The target was a (2Fe-2S) ferredoxin domain-containing protein from Paenibacillus.

Target sequence: MVQSVGNYNLDELQQHILICHGSSCKKNRAEEITAAIRDEVKTQKTSSILVTRTECLKRCSDACNAVIYPAGVWYKEMTPGAGRKLVKKLGKGKLMKKHISYHVGKYKEATP

Starting minibinder: SDFRRLYLLLLRIANSKDSSTSVREFDREVRAVLRGKNFRLELRVILIIFEALIRYAEKEGKVSPAAREIYEKYRRKIRRAIRR

The two are predicted to dock like this:
């Protein structure tokens, strides 16, 4: 089932994963990354994580971008494997520490 | 934080076909954030996120009138607040 903002019960939401589908991110496996993330959410059978495609997130040099909110963490150079790790970490109440390009109020530099 | 509440409220409104009550709640929350003396980089971030969500939803033909109204109203307000 494809989760979208229009059909989701927002009272259950803990984290919203937004995946950039701007042209640079599409060239950098955005659809594969989205599929991997959605598959992992399905595997964990959780309704607390919403996955939504967006247009350009205005950080094309970091393609492919994904962000999670309300945590406020931005990820760069995502891969399908990193997407699965992101979801696994979120399922444990943790944040994936690799690939971070920005964390609201906390990070100024990307981490490897 | 005020950013977290604002983000979740925006998502509630985007999910609602006809929610003038949620629009009024959002207006109150945004005014509270803008009257606070903490104009955060976070406001710029929320504009980027919401613009990206709205434009993608337009491609899918699923734009909530409430979300568009709120986005346009607060895009102007937030941009003015950032420029102070």

All the structures and binding effects described here were predicted by computation, and none was measured.

The first mutant, R4H, ranked about level with the starting design, which remained the parent sequence. Arg4, in the binder's first helix, had rested against the target's Pro70. Histidine kept that contact and added a hydrogen bond to the proline's backbone, but binder Leu11, Asn15 and Leu53 each lost some packing. The gain and the losses may have cancelled.

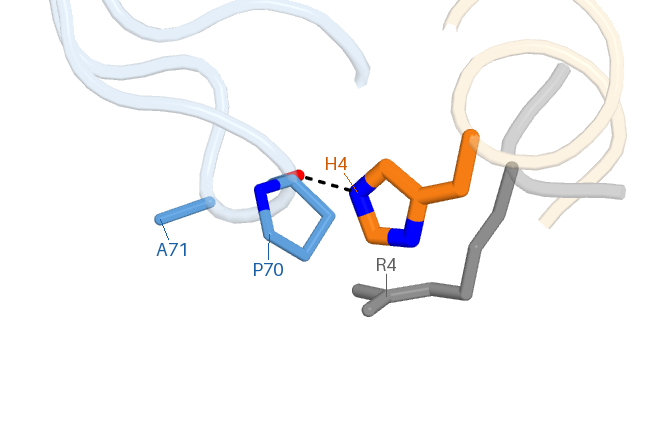
R4H beside target Pro70 and Ala71, with the old side chain in gray, the new one in orange and target residues in blue. Each close-up shows one of several predicted models, with close polar atoms joined by dashes; a bond that most other predictions lack is treated as absent in the text.

L41M/E42D/I49N ranked worse and was dropped. In the binder's third helix, Leu41 had touched target Tyr102, Glu42 had touched Val104, and Ile49 had sat against Leu18, Tyr69 and Trp74. The mutant could not be placed reliably, so its contacts were unknown. A polar asparagine on that hydrophobic patch was a plausible cause, though the other mutations may have contributed.

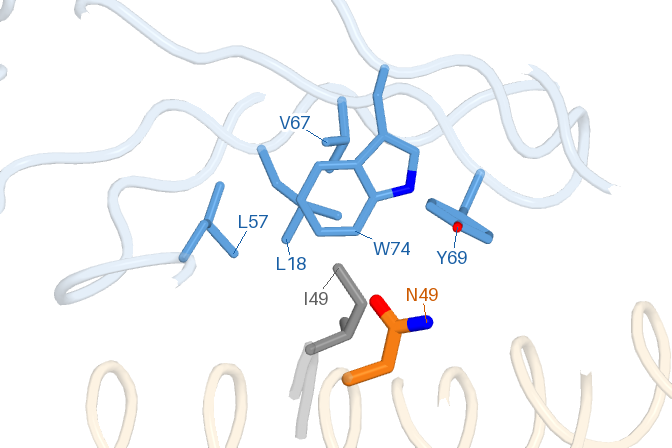
I49N, overlaid on the parent's pose, with target Leu18, Leu57, Val67, Tyr69 and Trp74.

D2P/V45A/I49V ranked far better and became the parent sequence. Binder position 2 had no consistent contact before or after. Ala45 gave up target Tyr69 but kept Trp74, while Val49 still reached Leu18, Tyr69 and Trp74. Elsewhere, binder Arg4 gained a hydrogen bond to the backbone of target Leu13, and binder Lys59 no longer sat near the like-charged target Lys26. Smaller hydrophobic side chains may have let the helix settle more comfortably, but no single mutation could be credited.

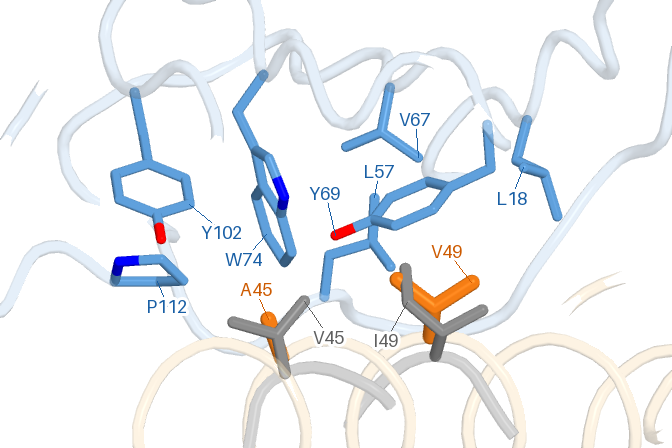
I49V and V45A with target Leu18, Leu57, Val67, Tyr69, Trp74, Tyr102 and Pro112.

With Y7F/L41V/I48T, the design ranked worse. Binder Phe7 still lay against target Tyr69 and Pro70, but without a hydroxyl it lost the hydrogen bond to His16. Val41 kept target Tyr102, while the smaller, more polar Thr48 kept Leu57 and Trp74 but lost Lys58. Binder Ala52 gained target Leu57, and binder Val49 lost Leu18. The missing hydrogen bond and the thinner packing could both have mattered.

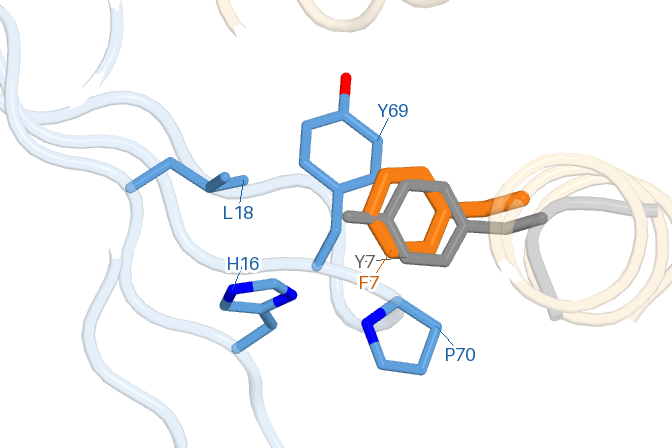
Y7F with target His16, Leu18, Tyr69 and Pro70.

A52E, on its own, ranked far worse. Binder Ala52 had lain against target Glu55, joined to it by a hydrogen bond between their backbones. In the mutant the binder adopted a different pose, with Glu52 against target His16 and Thr52. Such a close backbone approach probably left little room for a long side chain, and a negative charge beside Glu55 may have added to the problem.

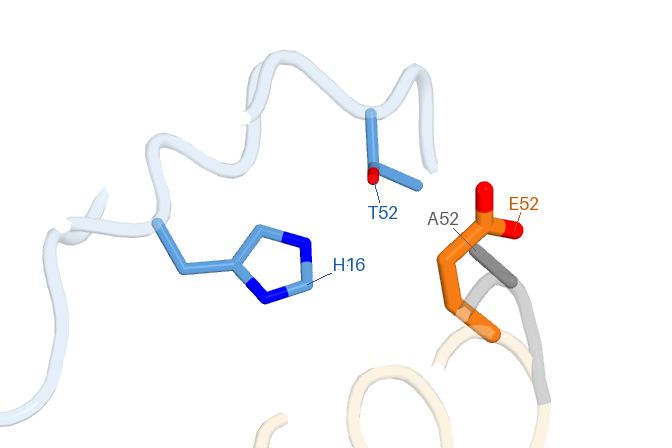
A52E with target His16 and Thr52, the parent binder overlaid on the mutant's pose.

I46K/V49I/K62E also ranked far worse, and yielded no dependable model of the complex. In the parent sequence, Ile46 had grazed target Tyr69, Val49 had occupied the hydrophobic patch, and the loop residue Lys62 had brushed target Gln3 and Ser4. The starting design had accommodated isoleucine at 49, so suspicion fell also on the new charge beside Tyr69 and the reversed charge in the loop.

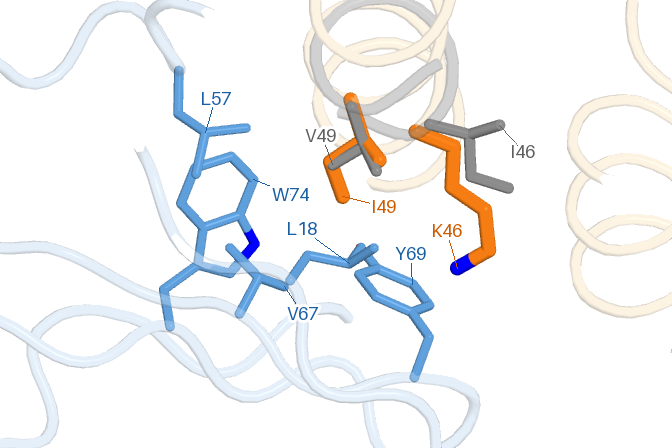
V49I and I46K with target Leu18, Leu57, Val67, Tyr69 and Trp74.

The mutant Y7T/L11I/E42K ranked far worse than the parent sequence. Binder Thr7 retained target Tyr69 but lost Pro70 and the hydrogen bond to His16. Ile11 touched target His16 in place of Leu10, and Lys42 stayed on Val104. The binder shifted, losing Arg4's bond to target Leu13 and some third-helix packing. Threonine has a hydroxyl, but was presumably too short to put it where tyrosine had.

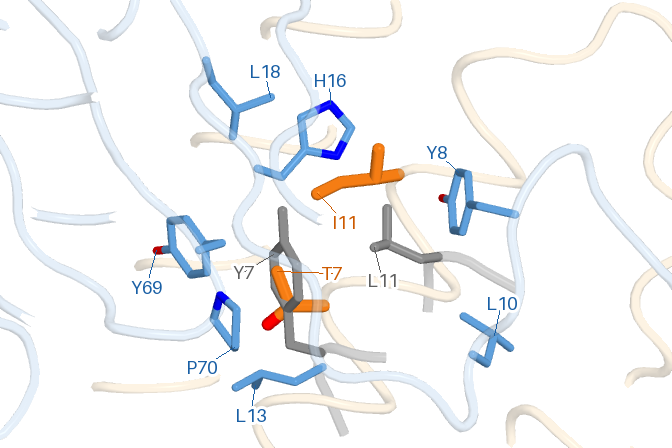
L11I and Y7T with target Tyr8, Leu10, Leu13, His16, Leu18, Tyr69 and Pro70.

For F3I/L11E/E42D, the ranking was worse. Binder Phe3 had spanned target Tyr69 and Val104, whereas isoleucine reached only Val104. Glu11 gave up the hydrophobic contact with target Leu10 and merely skimmed Tyr8 and His16. Asp42 stayed on Val104, and binder Arg4 again lost its bond to Leu13. Together these changes suggested that the first helix had lost useful nonpolar contact.

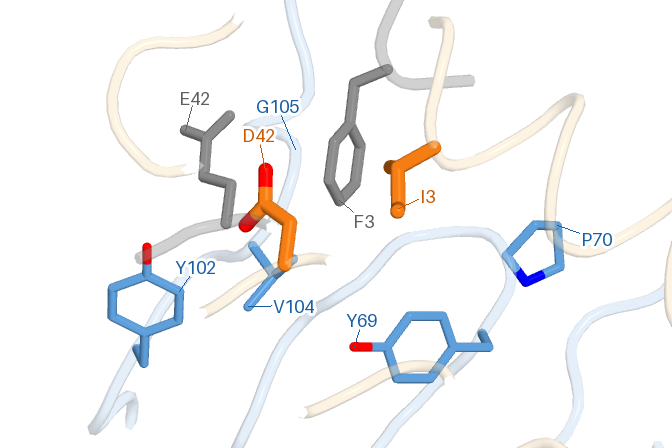
E42D and F3I with target Tyr69, Pro70, Tyr102, Val104 and Gly105.

Y7S/R12N ranked far worse. Like threonine, serine at binder position 7 kept only target Tyr69, losing His16 and Pro70. Arg12 had leaned on target Leu10, but Asn12 found no lasting partner. The pose moved, parting binder Arg4 from target Leu13 and binder Val49 from Leu18. The repeated pattern pointed to a need for tyrosine's reach, although position 7 had never been changed alone.

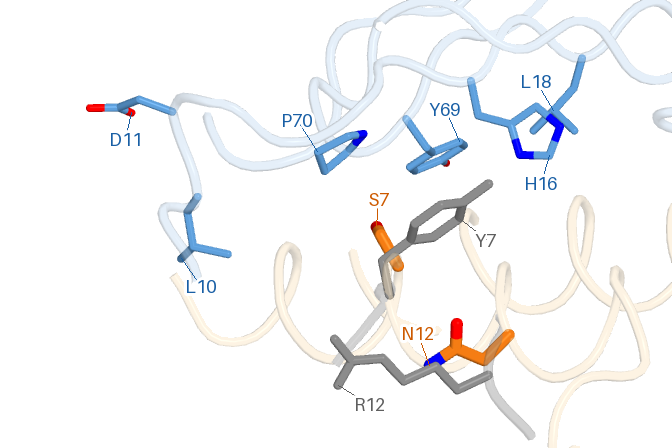
Y7S and R12N with target Leu10, Asp11, His16, Leu18, Tyr69 and Pro70.

The single mutation L11F ranked worse. Binder Leu11 had contacted target Leu10, and phenylalanine kept that contact while extending to Val5 and His16. Binder Ala52 also picked up target Leu57. These added contacts did not explain the decline. Perhaps the rigid ring fitted less comfortably than leucine, but in any case touching more of the target did not ensure stronger predicted binding.

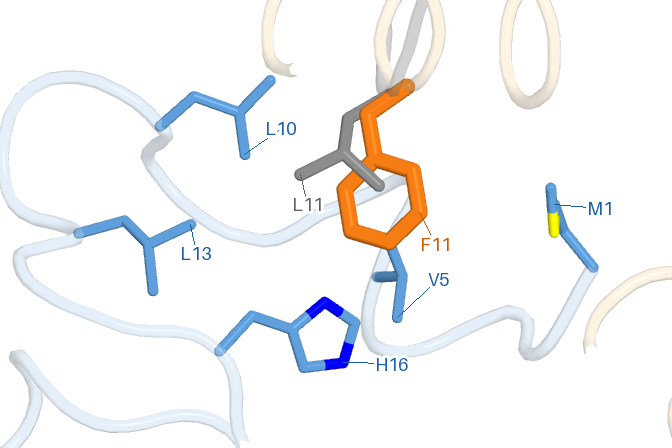
L11F with target Met1, Val5, Leu10, Leu13 and His16.

N15Q ranked better and was carried forward as the parent sequence. Near the end of the binder's first helix, Asn15 had formed a hydrogen bond to the backbone of target Gly6. Glutamine kept it, bonded to the backbone of Tyr8 as well, and nestled against Val5 and Leu10. Its extra methylene probably brought the amide within easier reach of this loop. Binder Arg4 also gained a bond to the backbone of target Gln14, while binder Phe3 traded Val104 for Pro70 and binder Leu53 lost Leu18.

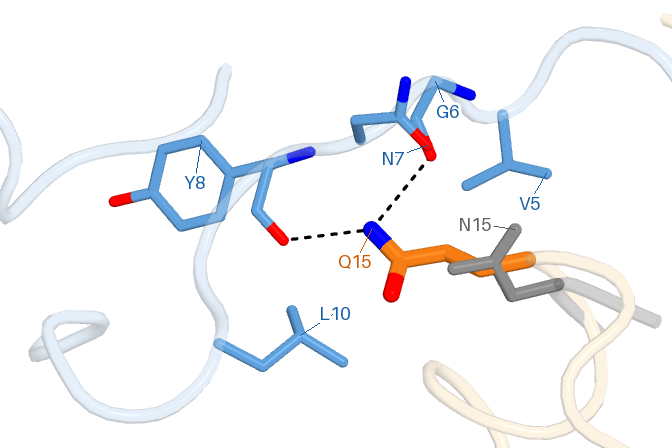
N15Q with target Val5, Gly6, Asn7, Tyr8 and Leu10.

A52L ranked far worse. Binder Ala52 had been tucked against target Glu55 and Leu57, with its backbone bonded to that of Glu55, and with leucine there the complex could no longer be modelled with confidence. Since both a charged and a hydrophobic replacement had fared badly, size seemed the likeliest shared cause.

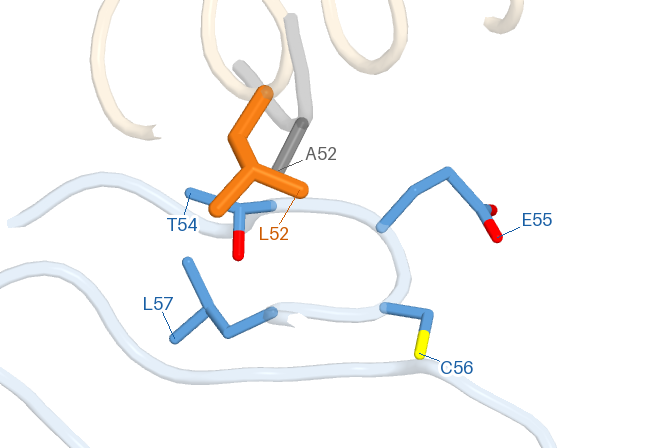
A52L, overlaid on the parent's pose, with target Thr54, Glu55, Cys56 and Leu57.

L41P came out worse in the ranking. Binder Leu41 had covered target Tyr102 and Val104, whereas proline made only glancing contact with Tyr102 and Thr111. Binder Ala45 gained target Trp74, but Phe3 lost Tyr69 and Pro70, and Arg4 lost its bond to Gln14. Proline is short and cannot donate a backbone hydrogen bond, so it may have both reduced packing and disturbed the third helix.

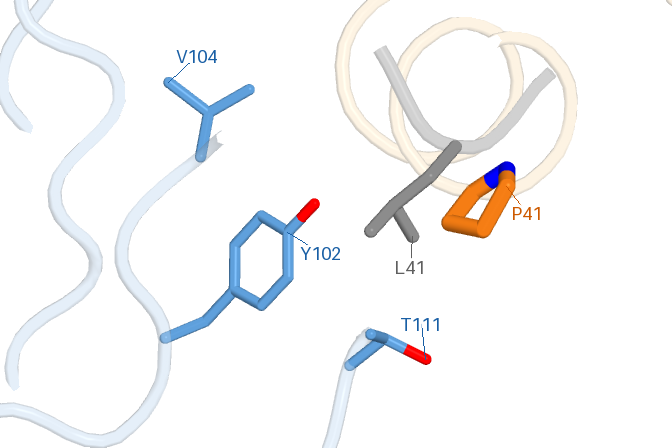
L41P with target Tyr102, Val104 and Thr111.

L11R/L53V ranked far worse. Binder Arg11 still touched target Leu10, but brought a charge to that nonpolar contact. Leu53 had rested on target Thr52, and the shorter valine only brushed Leu18 and Thr54. The binder shifted and, despite some new packing elsewhere, Arg4 lost its bonds to the backbones of target Leu13 and Gln14. Either mutation could have unseated it.

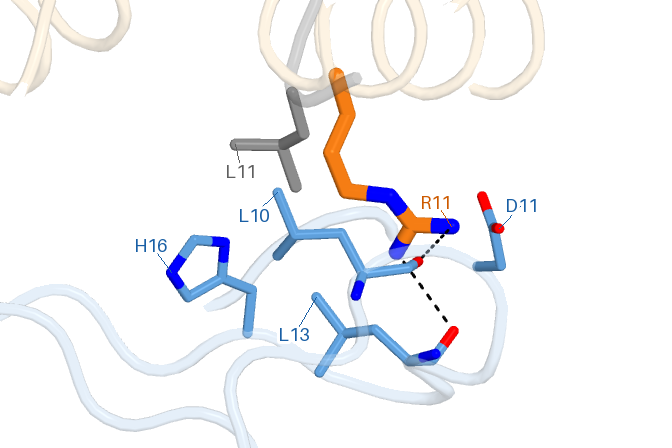
L11R with target Leu10, Asp11, Leu13 and His16.

With L8P, the ranking was far worse. Binder Leu8 had lain against target Leu13, while proline met Leu10 in a shifted pose. Binder Leu11 lost Leu10, and Arg4 again lost its bonds to Leu13 and Gln14. A proline in the middle of the first helix probably distorted it, and new packing by binder Phe3, Ile48 and Leu53 did not compensate.

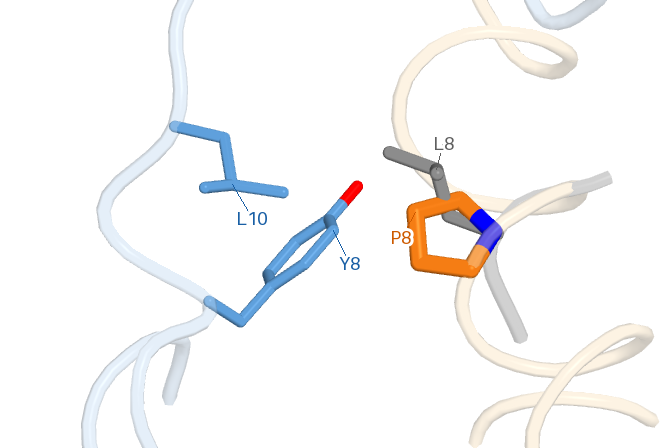
L8P with target Tyr8 and Leu10, the parent binder overlaid on the mutant's pose.

A14V/S16N ranked about the same, so the parent sequence stayed. Binder Ala14 had packed and paired backbones with target Val2, and Ser16 had bonded to the backbone of Met1. Val14 touched target Val5 instead, and Asn16 had no regular partner. Binder Val63 and Ala67 also let go of the target's N-terminus, while Leu53 regained Leu18. Contacts with the very tip of the target therefore seemed to contribute little to predicted binding.

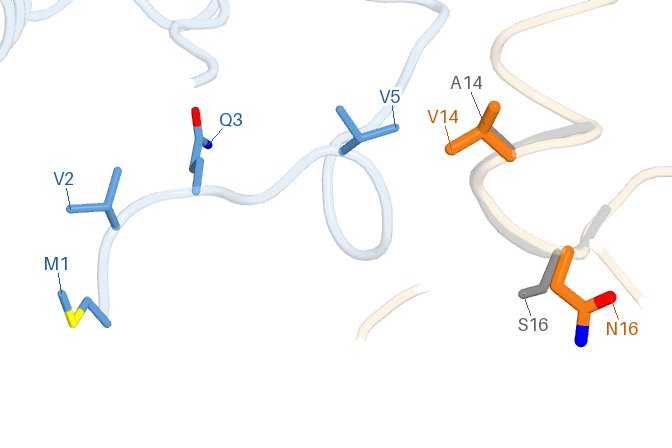
A14V and S16N with target Met1, Val2, Gln3 and Val5.

L6F/K59R ranked better and took over as the parent sequence. Binder position 6 made no persistent target contact with either side chain. Arg59, like the lysine before it, lay against target Glu55 and formed a salt bridge with it, though it also came near the positive Lys26, and binder Phe3 lost Pro70. The contacts did not account for the improvement. Arginine's broad charged group may have suited Glu55, or phenylalanine may have steadied the binder itself.

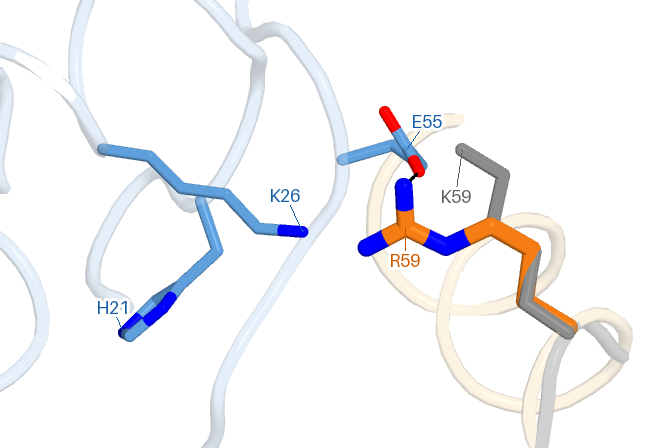
K59R with target His21, Lys26 and Glu55.

R40K/E42P/R44E ranked worse. Binder positions 40 and 44 had no stable target contacts before or after, and Pro42 sat against target Val104, which Glu42 had only grazed. Binder Pro2 and Val33 gained contacts with target Glu109 and Tyr107 respectively, while binder Ala14 and Ile54 lost Val2. Proline may have strained the third helix enough to outweigh the closer contact.

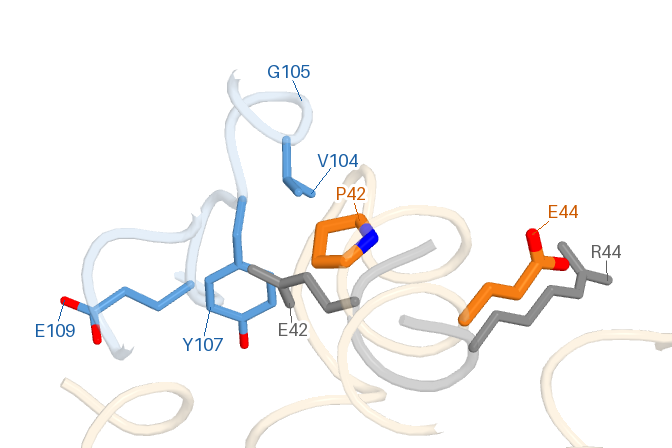
E42P and R44E with target Val104, Gly105, Tyr107 and Glu109.

R40K/E42P, which left Arg44 in place, ranked far worse than the parent sequence. Binder Lys40 again made no contact, and Pro42 again met target Val104. Binder Arg4 lost its bond to target Gln14, Leu8 lost Leu13, and Ala14 lost its backbone pairing with Val2. Proline seemed a likelier culprit than the conservative lysine, though the two were never separated. Comparison with the previous mutant suggested that R44E had softened the damage without directly engaging the target.

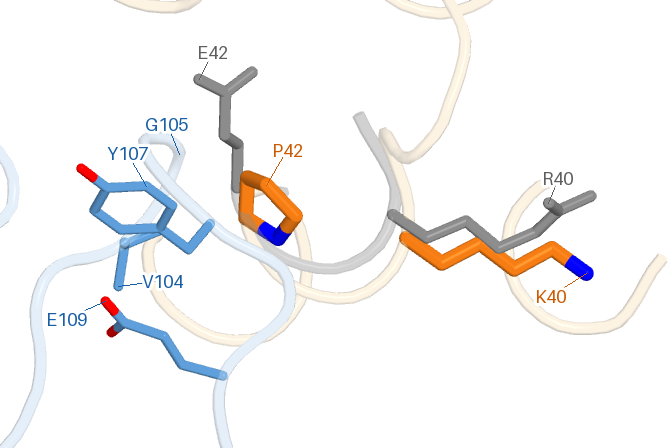
E42P and R40K with target Val104, Gly105, Tyr107 and Glu109.

The best design overall was thus the L6F/K59R mutant, which also carried D2P/V45A/I49V and N15Q. It ranked far better than the starting design, and its interface was predicted with confidence.

Final sequence: SPFRRFYLLLLRIAQSKDSSTSVREFDREVRAVLRGKNFRLELRAILIVFEALIRYAEREGKVSPAAREIYEKYRRKIRRAIRR

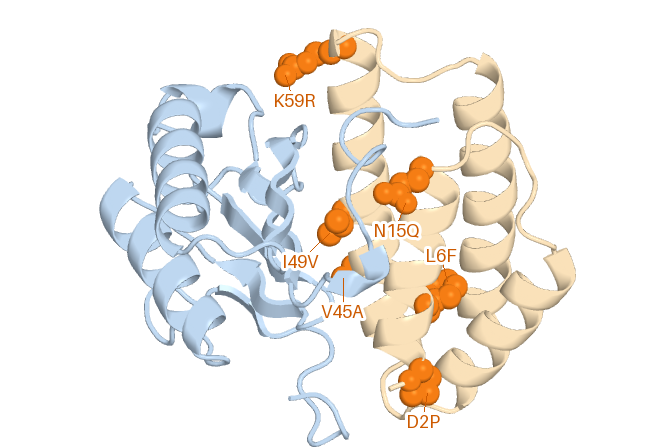
The final complex, with the target in pale blue, the binder in pale orange and the side chains that differ from the start as orange spheres.

So what did this target want from a binder? Along the binder's first helix, the predictions favored Tyr7, with its ring against target Tyr69 and Pro70 and its hydroxyl available to His16. They favored leucines at 8 and 11 against target Leu13 and Leu10, and glutamine at 15 to reach the backbone of the loop from Val5 to Tyr8. Phe3 added packing against Tyr69, and Arg4 bonded to the backbones of Leu13 and Gln14, although histidine was tolerated there in the starting design.

Along the third helix, the predictions favored compact hydrophobic side chains, with Ala45 accompanying Val49 at the patch formed by target Leu18, Tyr69 and Trp74. Ile48 and Leu53 supplied neighboring packing. Position 52 appeared to need something as small as alanine so that its backbone could meet target Glu55, which was also contacted by binder Arg55 and Tyr56 and formed a salt bridge with Arg59.

The predictions disfavored bulk at binder position 52, phenylalanine at 11 and proline at 8 or 41. With less certainty, because the mutations came in groups, they also disfavored proline at 42, short side chains at 7, and polar or charged residues at the hydrophobic positions 11, 46, 48 and 49.